# Side-chain changes in a minibinder against THEM4

The target was a bacterial protein annotated as acyl-coenzyme A thioesterase THEM4.

Target sequence: MTVPEEHELTFPDIGCFGCSLTRPDGLRIRFRRRGDLVVSEHAIPGAYHGPPGIAHGGIVATLFDEISCAAAAWVFQSFVITGELMVRYLRPVPVETLLYWEARVTSNAHEQYLVIEATVEHNGEQLARSTSKIFRRGPAVLAP

Starting binder: NPEEELRLMMYAIQYQMVVHFGKQPGLKNDEEIMKKMSKKDRKEFKKVRRMARIYERRKRARQ

Folding the sequences together gives this model.
């Protein structure tokens, strides 16, 4: 059986609230590359709830920002920065629940940025989604 | 002065990303990493590296 190649996708630890593994109060999302997708299984700590038991919408947005930047940085092989992020909240996103996050490039027509679409799902049900424009900032190691 | 410091820090982060993505078999130093860049990116990388070094020197001098 052949499966898409998967590997952990890492970045320098600069103390980012979203993905730093050394920051005690951070979200600590980790990324894996699966074919043309960036994916993560991640549970939002209960401390970051908005309504009781439900993740704060800003925390959901933070995680979409993180996975979208991870997808863009891997494609550009460079530093990136978010230019735009739009989140659509479809159903409550629970805290303390292992969720499936996924991001993909949906447009690479511009030299300076990528359009990334991402989703978060639980048991196959989409809870929220995002679209973003993520801008390249800096030199790239590998040409496309 | 805070604006300038932030700008320099952004160059330092860009340099860290290059080093990170440059961790590949057979790439031992910046010169080898630059061989994996377009001509435009090599020019930009030289500037980024220069600015990152300024940031690091200033950070150390603040001891």
């Amino acid at each position: 059986m052949t499966v898409p190649e998967e590997h952990e996708l890492t970045f320098p630890d600069i103390g980012c609230f979203g993905c730093s593994l050394t920051r005690p109060d951070g979200l600590r999302i980790r990324f894996r590359r699966r074919g043309d997708l960036v994916v993560s299984e991640h549970a939002i700590p209960g401390a970051y709830h908005g309504p009781p038991g439900i993740a704060h919408g800003g925390i959901v947005a933070t995680l979409f920002d993180e996975i979208s930047c991870a997808a863009a940085a891997w494609v550009f092989q460079s530093f990136v920065i978010t230019g735009e992020l739009m989140v659509r909240y479809l159903r409550p996103v629970p805290v303390e629940t292992l969720l499936y996050w996924e991001a993909r490039v949906t447009s690479n027509a511009h030299e300076q940025y990528l359009v990334i679409e991402a989703t978060v799902e639980h048991n196959g049900e989409q809870l929220a989604r995002s679209t973003s424009k993520i801008f390249r900032r800096g030199p790239a190691v590998l040409a496309p | 002065n805070p604006e300038e410091e932030l700008r320099l820090m952004m160059y330092a982060i860009q340099y860290q990303m290059v080093v990170h993505f440059g961790k590949q078999p057979g790439l031992k130093n910046d010169e080898e990493i630059m061989k994996k860049m377009s001509k435009k990116d090599r020019k930009e990388f030289k500037k980024v590296r220069r600015m990152a070094r300024i940031y690091e020197r200033r950070k150390r001098a603040r001891q």

The site was mostly loop, spanning target Glu8 to Ile14, Ala73 to Phe79, and Arg136 to Pro144. The 63-residue binder approached it with three helices. All structures and binding effects here were predicted, and none was measured. Each variant was made from the running best and compared with it.

## M10I and D41S

Binder Met10 lay against target Phe79, while binder Asp41 formed a salt bridge with target Arg136 and touched Pro139. The pair was predicted to be strongly deleterious. No reliable pose emerged, so the effects of β-branching and of the lost charge could not be separated.

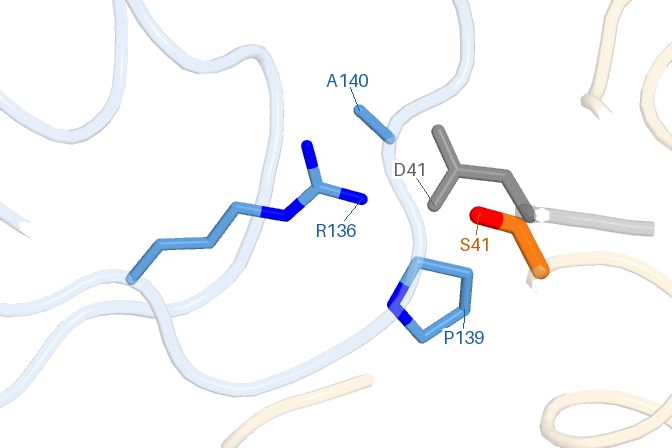
D41S laid onto the earlier pose near target Arg136, Pro139 and Ala140, with the old side chain gray, the new orange and target residues blue. The close-ups each come from a single predicted structure, whose polar contacts are dashed; the text goes by what most predictions agree on, which may be fewer bonds.

## V18D, I33V, K40R and F45S

Binder Val18, Ile33 and Phe45 together covered target Pro139 and Val141; binder Lys40 grazed target Glu111. The calculation heavily disfavored this variant and could not place it confidently. Aspartate and serine probably made poor partners for that nonpolar stretch.

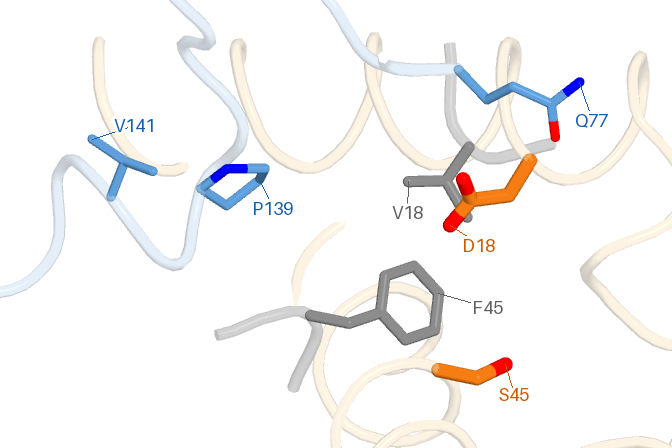
V18D and F45S near target Gln77, Pro139 and Val141.

## M17Q and I33T

Binder Met17 nestled among target Phe11, Pro12, Ser78 and Phe79, and binder Ile33 met target Val141. The variant came out behind in the prediction, with an uncertain pose. Both changes put polar groups at hydrophobic contacts, where shedding water may have been costly.

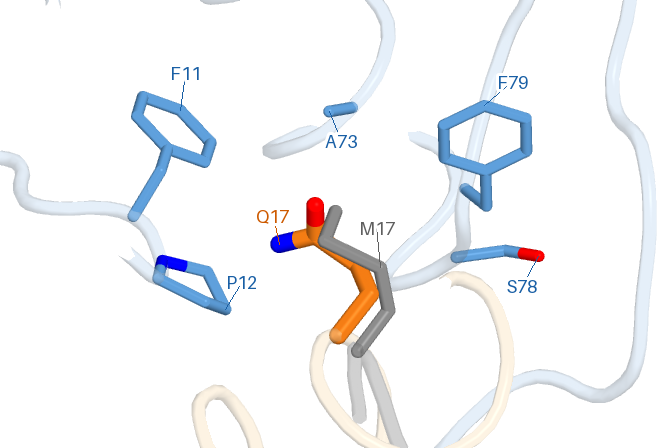
M17Q among target Phe11, Pro12, Ala73, Ser78 and Phe79.

## H20N and K36P

Binder His20 hydrogen-bonded to the target Thr10 backbone and rested on Phe11 and Pro12. Binder Lys36 shared a backbone hydrogen bond with target Leu142. The changes were predicted to impair binding severely, leaving no dependable pose. Asparagine lacks a ring for packing and proline can distort a helix, so either could have contributed.

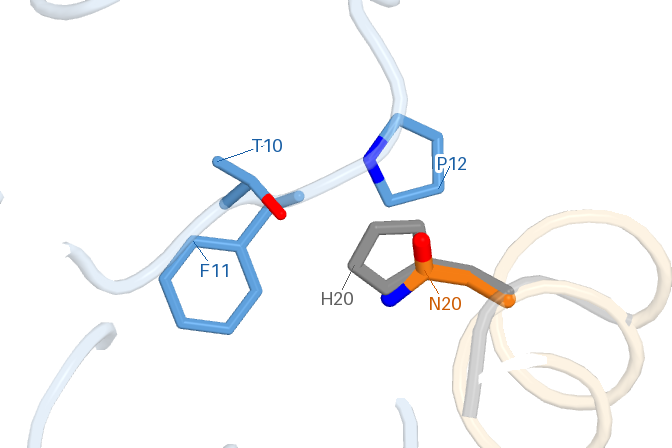
H20N beside target Thr10, Phe11 and Pro12.

## Q14E and E44Q

Binder Gln14 contacted target Phe79, Arg137 and Gly138, and binder Glu44 contacted target Gly138 and Pro139. This exchange came out far behind in the prediction, and its placement was unresolved. Shape hardly changed, which suggested that the location of the negative charge mattered.

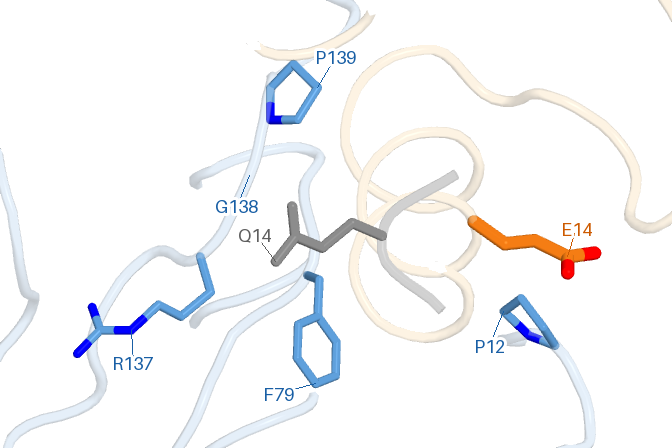
Q14E laid onto the earlier pose near target Pro12, Phe79, Arg137, Gly138 and Pro139.

## Q16F, I33V, D41A and E44N

Binder Gln16 touched target Pro12, binder Ile33 touched target Val141, and the binder's Asp41 and Glu44 lined target Arg136, Gly138 and Pro139. The set was strongly disfavored by the calculation and yielded no trustworthy pose. Removing both acids near an arginine-bearing segment was one possible cause.

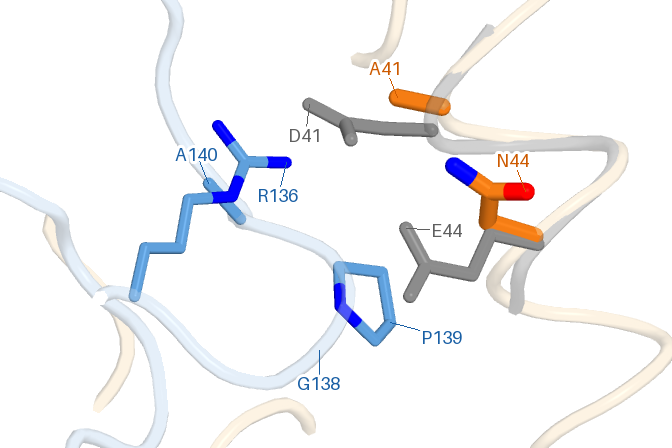
E44N and D41A laid onto the earlier pose near target Arg136, Gly138, Pro139 and Ala140.

## Q16H and G22R

Binder Gln16 leaned on target Pro12, and binder Gly22 only brushed target Val141. The prediction put this pair far behind, without a settled pose. A long arginine may not have fitted where glycine had been.

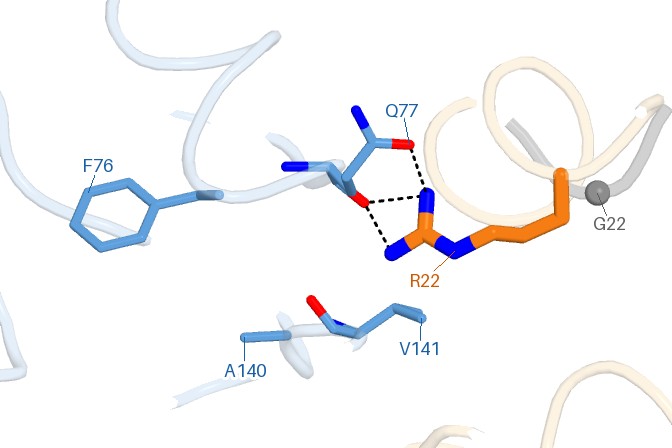
G22R near target Phe76, Gln77, Ala140 and Val141.

## M10R, Q14E, Q16N and Q24M

In the binder's first helix, Met10 and Gln14 shared target Phe79, Gln16 met target Pro12, and Gln24 skimmed target Val141 and Leu142. The changes were predicted to be highly deleterious. The pose was unreliable, but crowding new charges around Phe79 plausibly hurt.

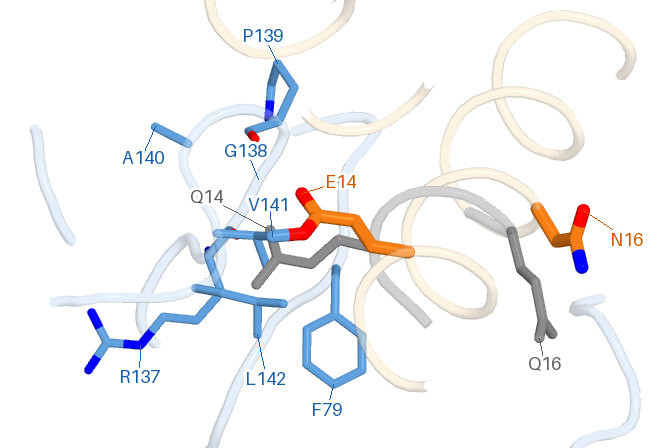
Q14E and Q16N with target Phe79 and Arg137 through Leu142.

## H20I, I33L, K36M and K40R

Binder His20 held target Thr10 to Pro12, the binder's Ile33 and Lys36 met target Val141 and Leu142, and binder Lys40 lay just within reach of target Glu111. Binding was predicted to be greatly impaired, and no convincing pose was found. Isoleucine could not supply histidine's side-chain hydrogen bond, one possible explanation.

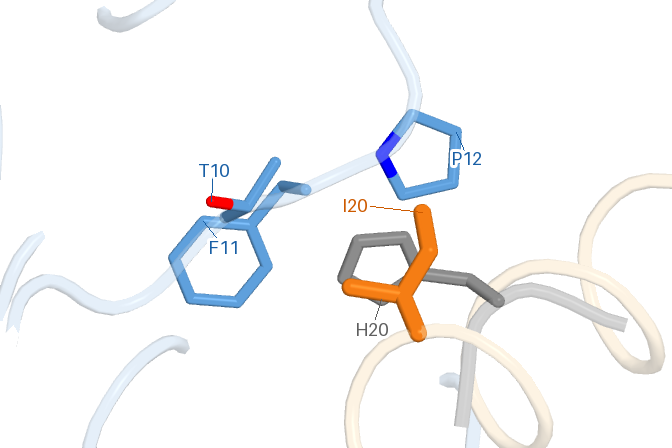
H20I beside target Thr10, Phe11 and Pro12.

## I33F, K36L, M37W and F45L

Binder Ile33, Lys36 and Phe45 followed the target's Pro139 to Leu142 stretch, which binder Met37 touched lightly. The calculation strongly disfavored the variant, whose pose stayed in doubt. The new aromatic rings may have been too bulky for this loop.

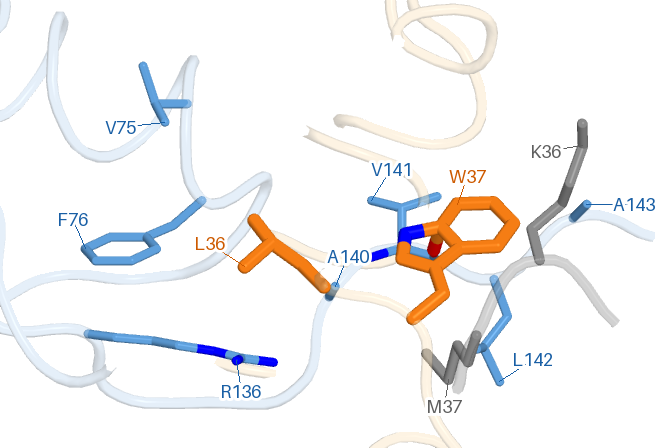
M37W and K36L near target Val75, Phe76, Arg136 and Ala140 through Ala143.

## Q16A and P25R

Binder Gln16 sat against target Pro12, whereas binder Pro25 had no lasting target contact. The pair was predicted to be beneficial and became the running best. Binder Ala16 kept the Pro12 contact. Binder Arg25 hydrogen-bonded to target Gln77 and the Leu142 backbone and lay along Pro144, while binder Gln24 gained a hydrogen bond to target Thr10. Arginine's reach across two loops probably helped, though alanine's preference for helices might have too.

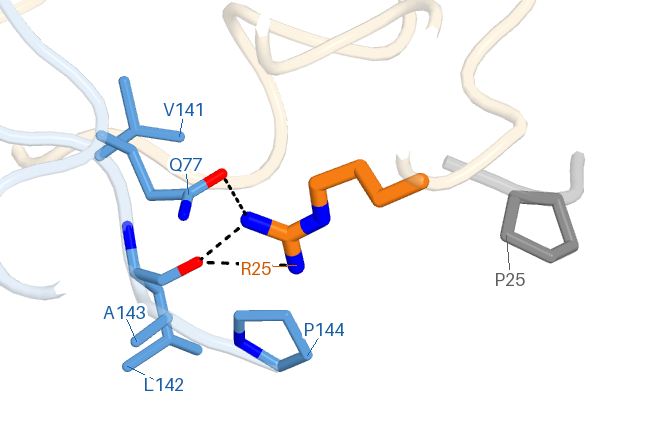
P25R near target Gln77 and Val141 through Pro144, with the old binder laid onto the new pose.

## Q14E, A16P, I33L and D41N

Binder Gln14 touched target Phe79 and Arg137, binder Ala16 target Pro12, and binder Ile33 target Val141. Binder Asp41 paired with target Arg136 and bonded to the Ala140 backbone. The variant came out far behind in the prediction. Binder Glu14 preserved its contacts, but Pro16 and Leu33 loosened theirs, Asn41 lost the salt bridge, and Lys36 lost its backbone bond to target Leu142. A mid-helix proline may have disturbed the main binding helix.

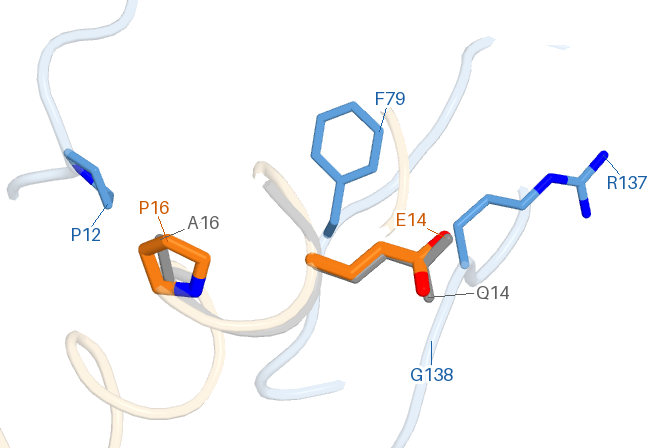
Q14E and A16P near target Pro12, Phe79, Arg137 and Gly138.

## M10Y, I33Y, K36R and V48I

Binder Met10 met target Phe79, the binder's Ile33 and Lys36 flanked target Val141, and binder Val48 grazed target Pro139. The calculation disfavored this set. Binder Arg36 reached target Pro144 and binder Ile48 settled against target Pro139, but neither tyrosine packed well, and binder Arg25 lost its hold on target Leu142 and Pro144. The large rings apparently fitted worse than the aliphatic chains.

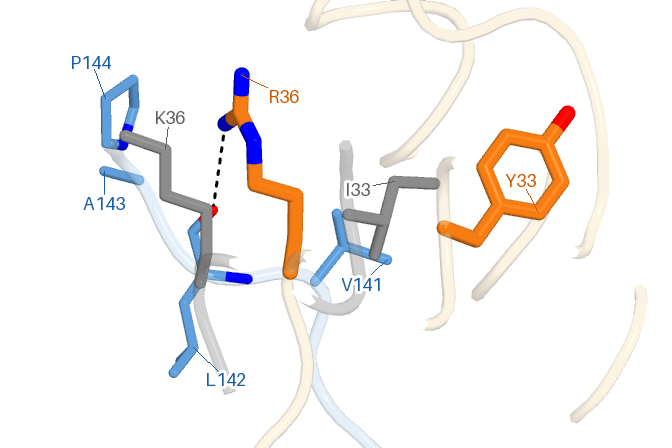
K36R and I33Y beside target Val141 through Pro144.

## I13L and R53K

Binder Ile13 rested on target Ile14 and Phe79; binder Arg53 made no steady contact. The pair was predicted to be neutral and was not kept. Leucine retained the same partners, suggesting that this patch accepted either aliphatic shape.

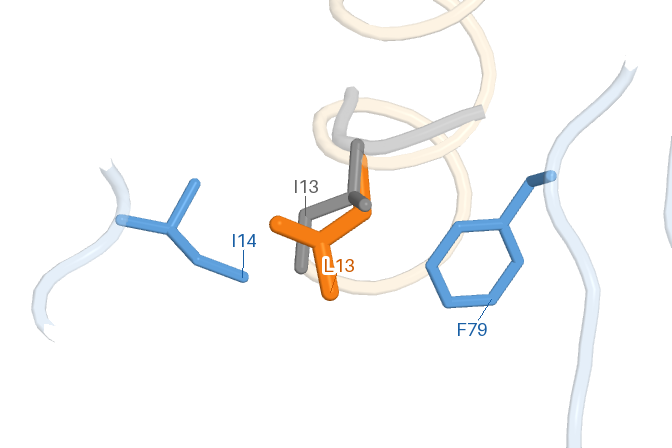
I13L against target Ile14 and Phe79.

## P2S and F21L

Binder Pro2 lay outside the interface, while binder Phe21 sat among target Phe11, Ala73, Trp74, Gln77 and Ser78. These changes were predicted to improve binding and were carried forward. Binder Leu21 kept those partners except Trp74, which now packed with binder Gln24 and accepted a backbone hydrogen bond from binder Arg25. The smaller side chain may have let its neighbors settle, although an indirect effect of P2S remained possible.

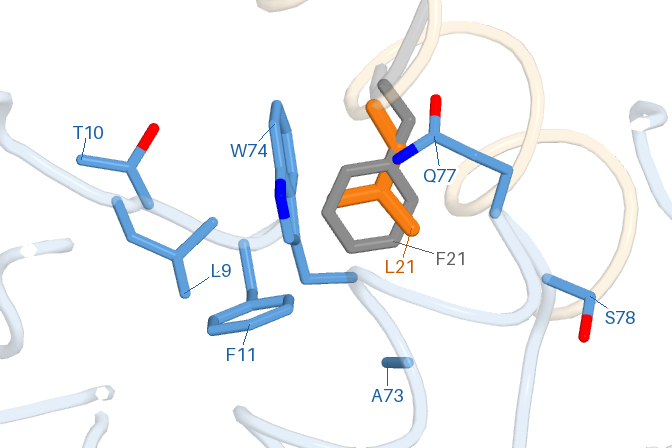
F21L among target Leu9, Thr10, Phe11, Ala73, Trp74, Gln77 and Ser78.

## I13V, R25H, K36I and D41S

Binder Ile13 touched target Ile14 and Phe79, and binder Arg25 bonded to target Trp74 and Gln77. The binder's Lys36 and Asp41 engaged target Leu142 and Arg136, respectively. The predicted effect was neutral, so the running best stood. Binder Val13 kept its contacts and His25 still bonded to target Gln77. Binder Ile36 traded its backbone bond for packing on target Leu142, and binder Ser41 exchanged the salt bridge for a bond to the target Ala140 backbone. Both lost interactions thus seemed replaceable here.

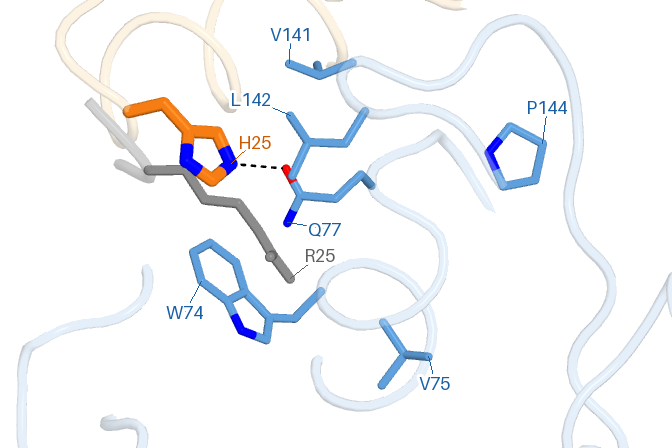
R25H near target Trp74, Val75, Gln77, Val141, Leu142 and Pro144.

## H20Y, R25I, M37Y and E44Y

Binder His20 hydrogen-bonded to target Thr10 and Phe11, and binder Arg25 to target Trp74 and Gln77. The binder's Met37 and Glu44 lined target Gly138 to Val141. The variant was predicted to be strongly deleterious. All the new side chains packed, but the hydrogen bonds from binder positions 20 and 25 vanished, as did one from binder Gln24 to target Thr10. Packing alone apparently could not compensate.

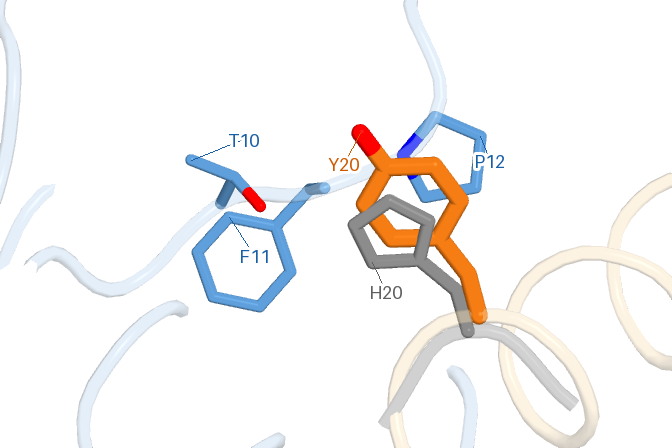
H20Y beside target Thr10, Phe11 and Pro12.

## I13L, G22A, K23Q and S38T

Binder Ile13 lay on target Ile14 and Phe79. The binder's Gly22 and Ser38 skimmed target Gln77 and Leu142, respectively, and binder Lys23 had no stable contact. This variant came out ahead in the prediction and became the running best. The changed residues added little contact, but binder Val18 now met target Pro139 and Ala140. Since I13L had earlier been part of a neutral pair, helix stabilization by Ala22 was a plausible, unproven explanation.

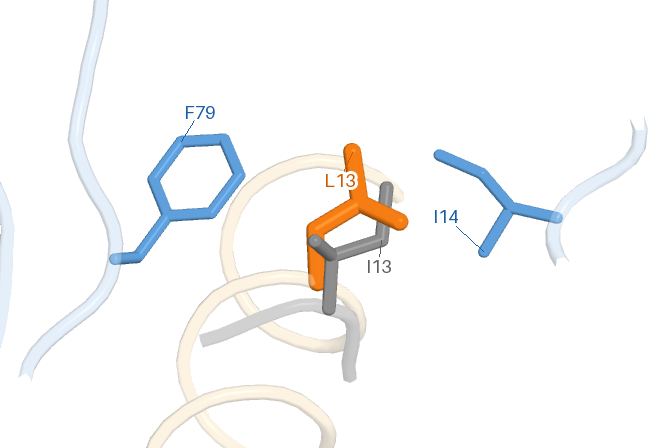
I13L against target Ile14 and Phe79.

## What the predictions favored

The overall best carried P2S, I13L, Q16A, F21L, G22A, K23Q, P25R and S38T. It came out far ahead of the start in the prediction, with a confidently modelled interface.

Final binder: NSEEELRLMMYALQYAMVVHLAQQRGLKNDEEIMKKMTKKDRKEFKKVRRMARIYERRKRARQ

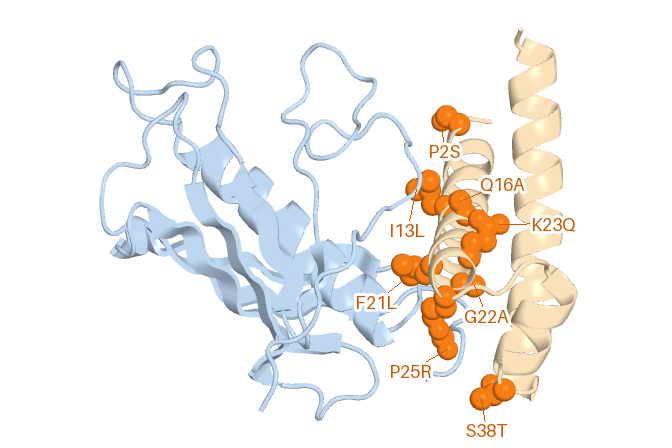
The final complex, with the target pale blue, the binder pale orange and side chains differing from the start as orange spheres.

The predictions favored a first helix presenting aliphatic side chains at binder positions 10, 13, 17 and 21 to the surface around target Phe11, Ile14, Ala73 and Phe79, with a small alanine at 16 beside target Pro12. They also favored hydrogen-bonding residues: binder His20 and Gln24 toward target Thr10, and arginine, or possibly histidine, at binder position 25 toward target Gln77.

The target's Pro139 to Val141 stretch suited the nonpolar binder residues Val18, Met37, Phe45 and Val48. Binder Asp41 and Lys36 added polar links that appeared negotiable.

Variants were disfavored when they made hydrophobic contacts polar, introduced helical prolines or large aromatics at binder positions 33 and 37, or replaced binder Gln14, His20 or Glu44. Because changes always came in groups, these cautions remained inferences.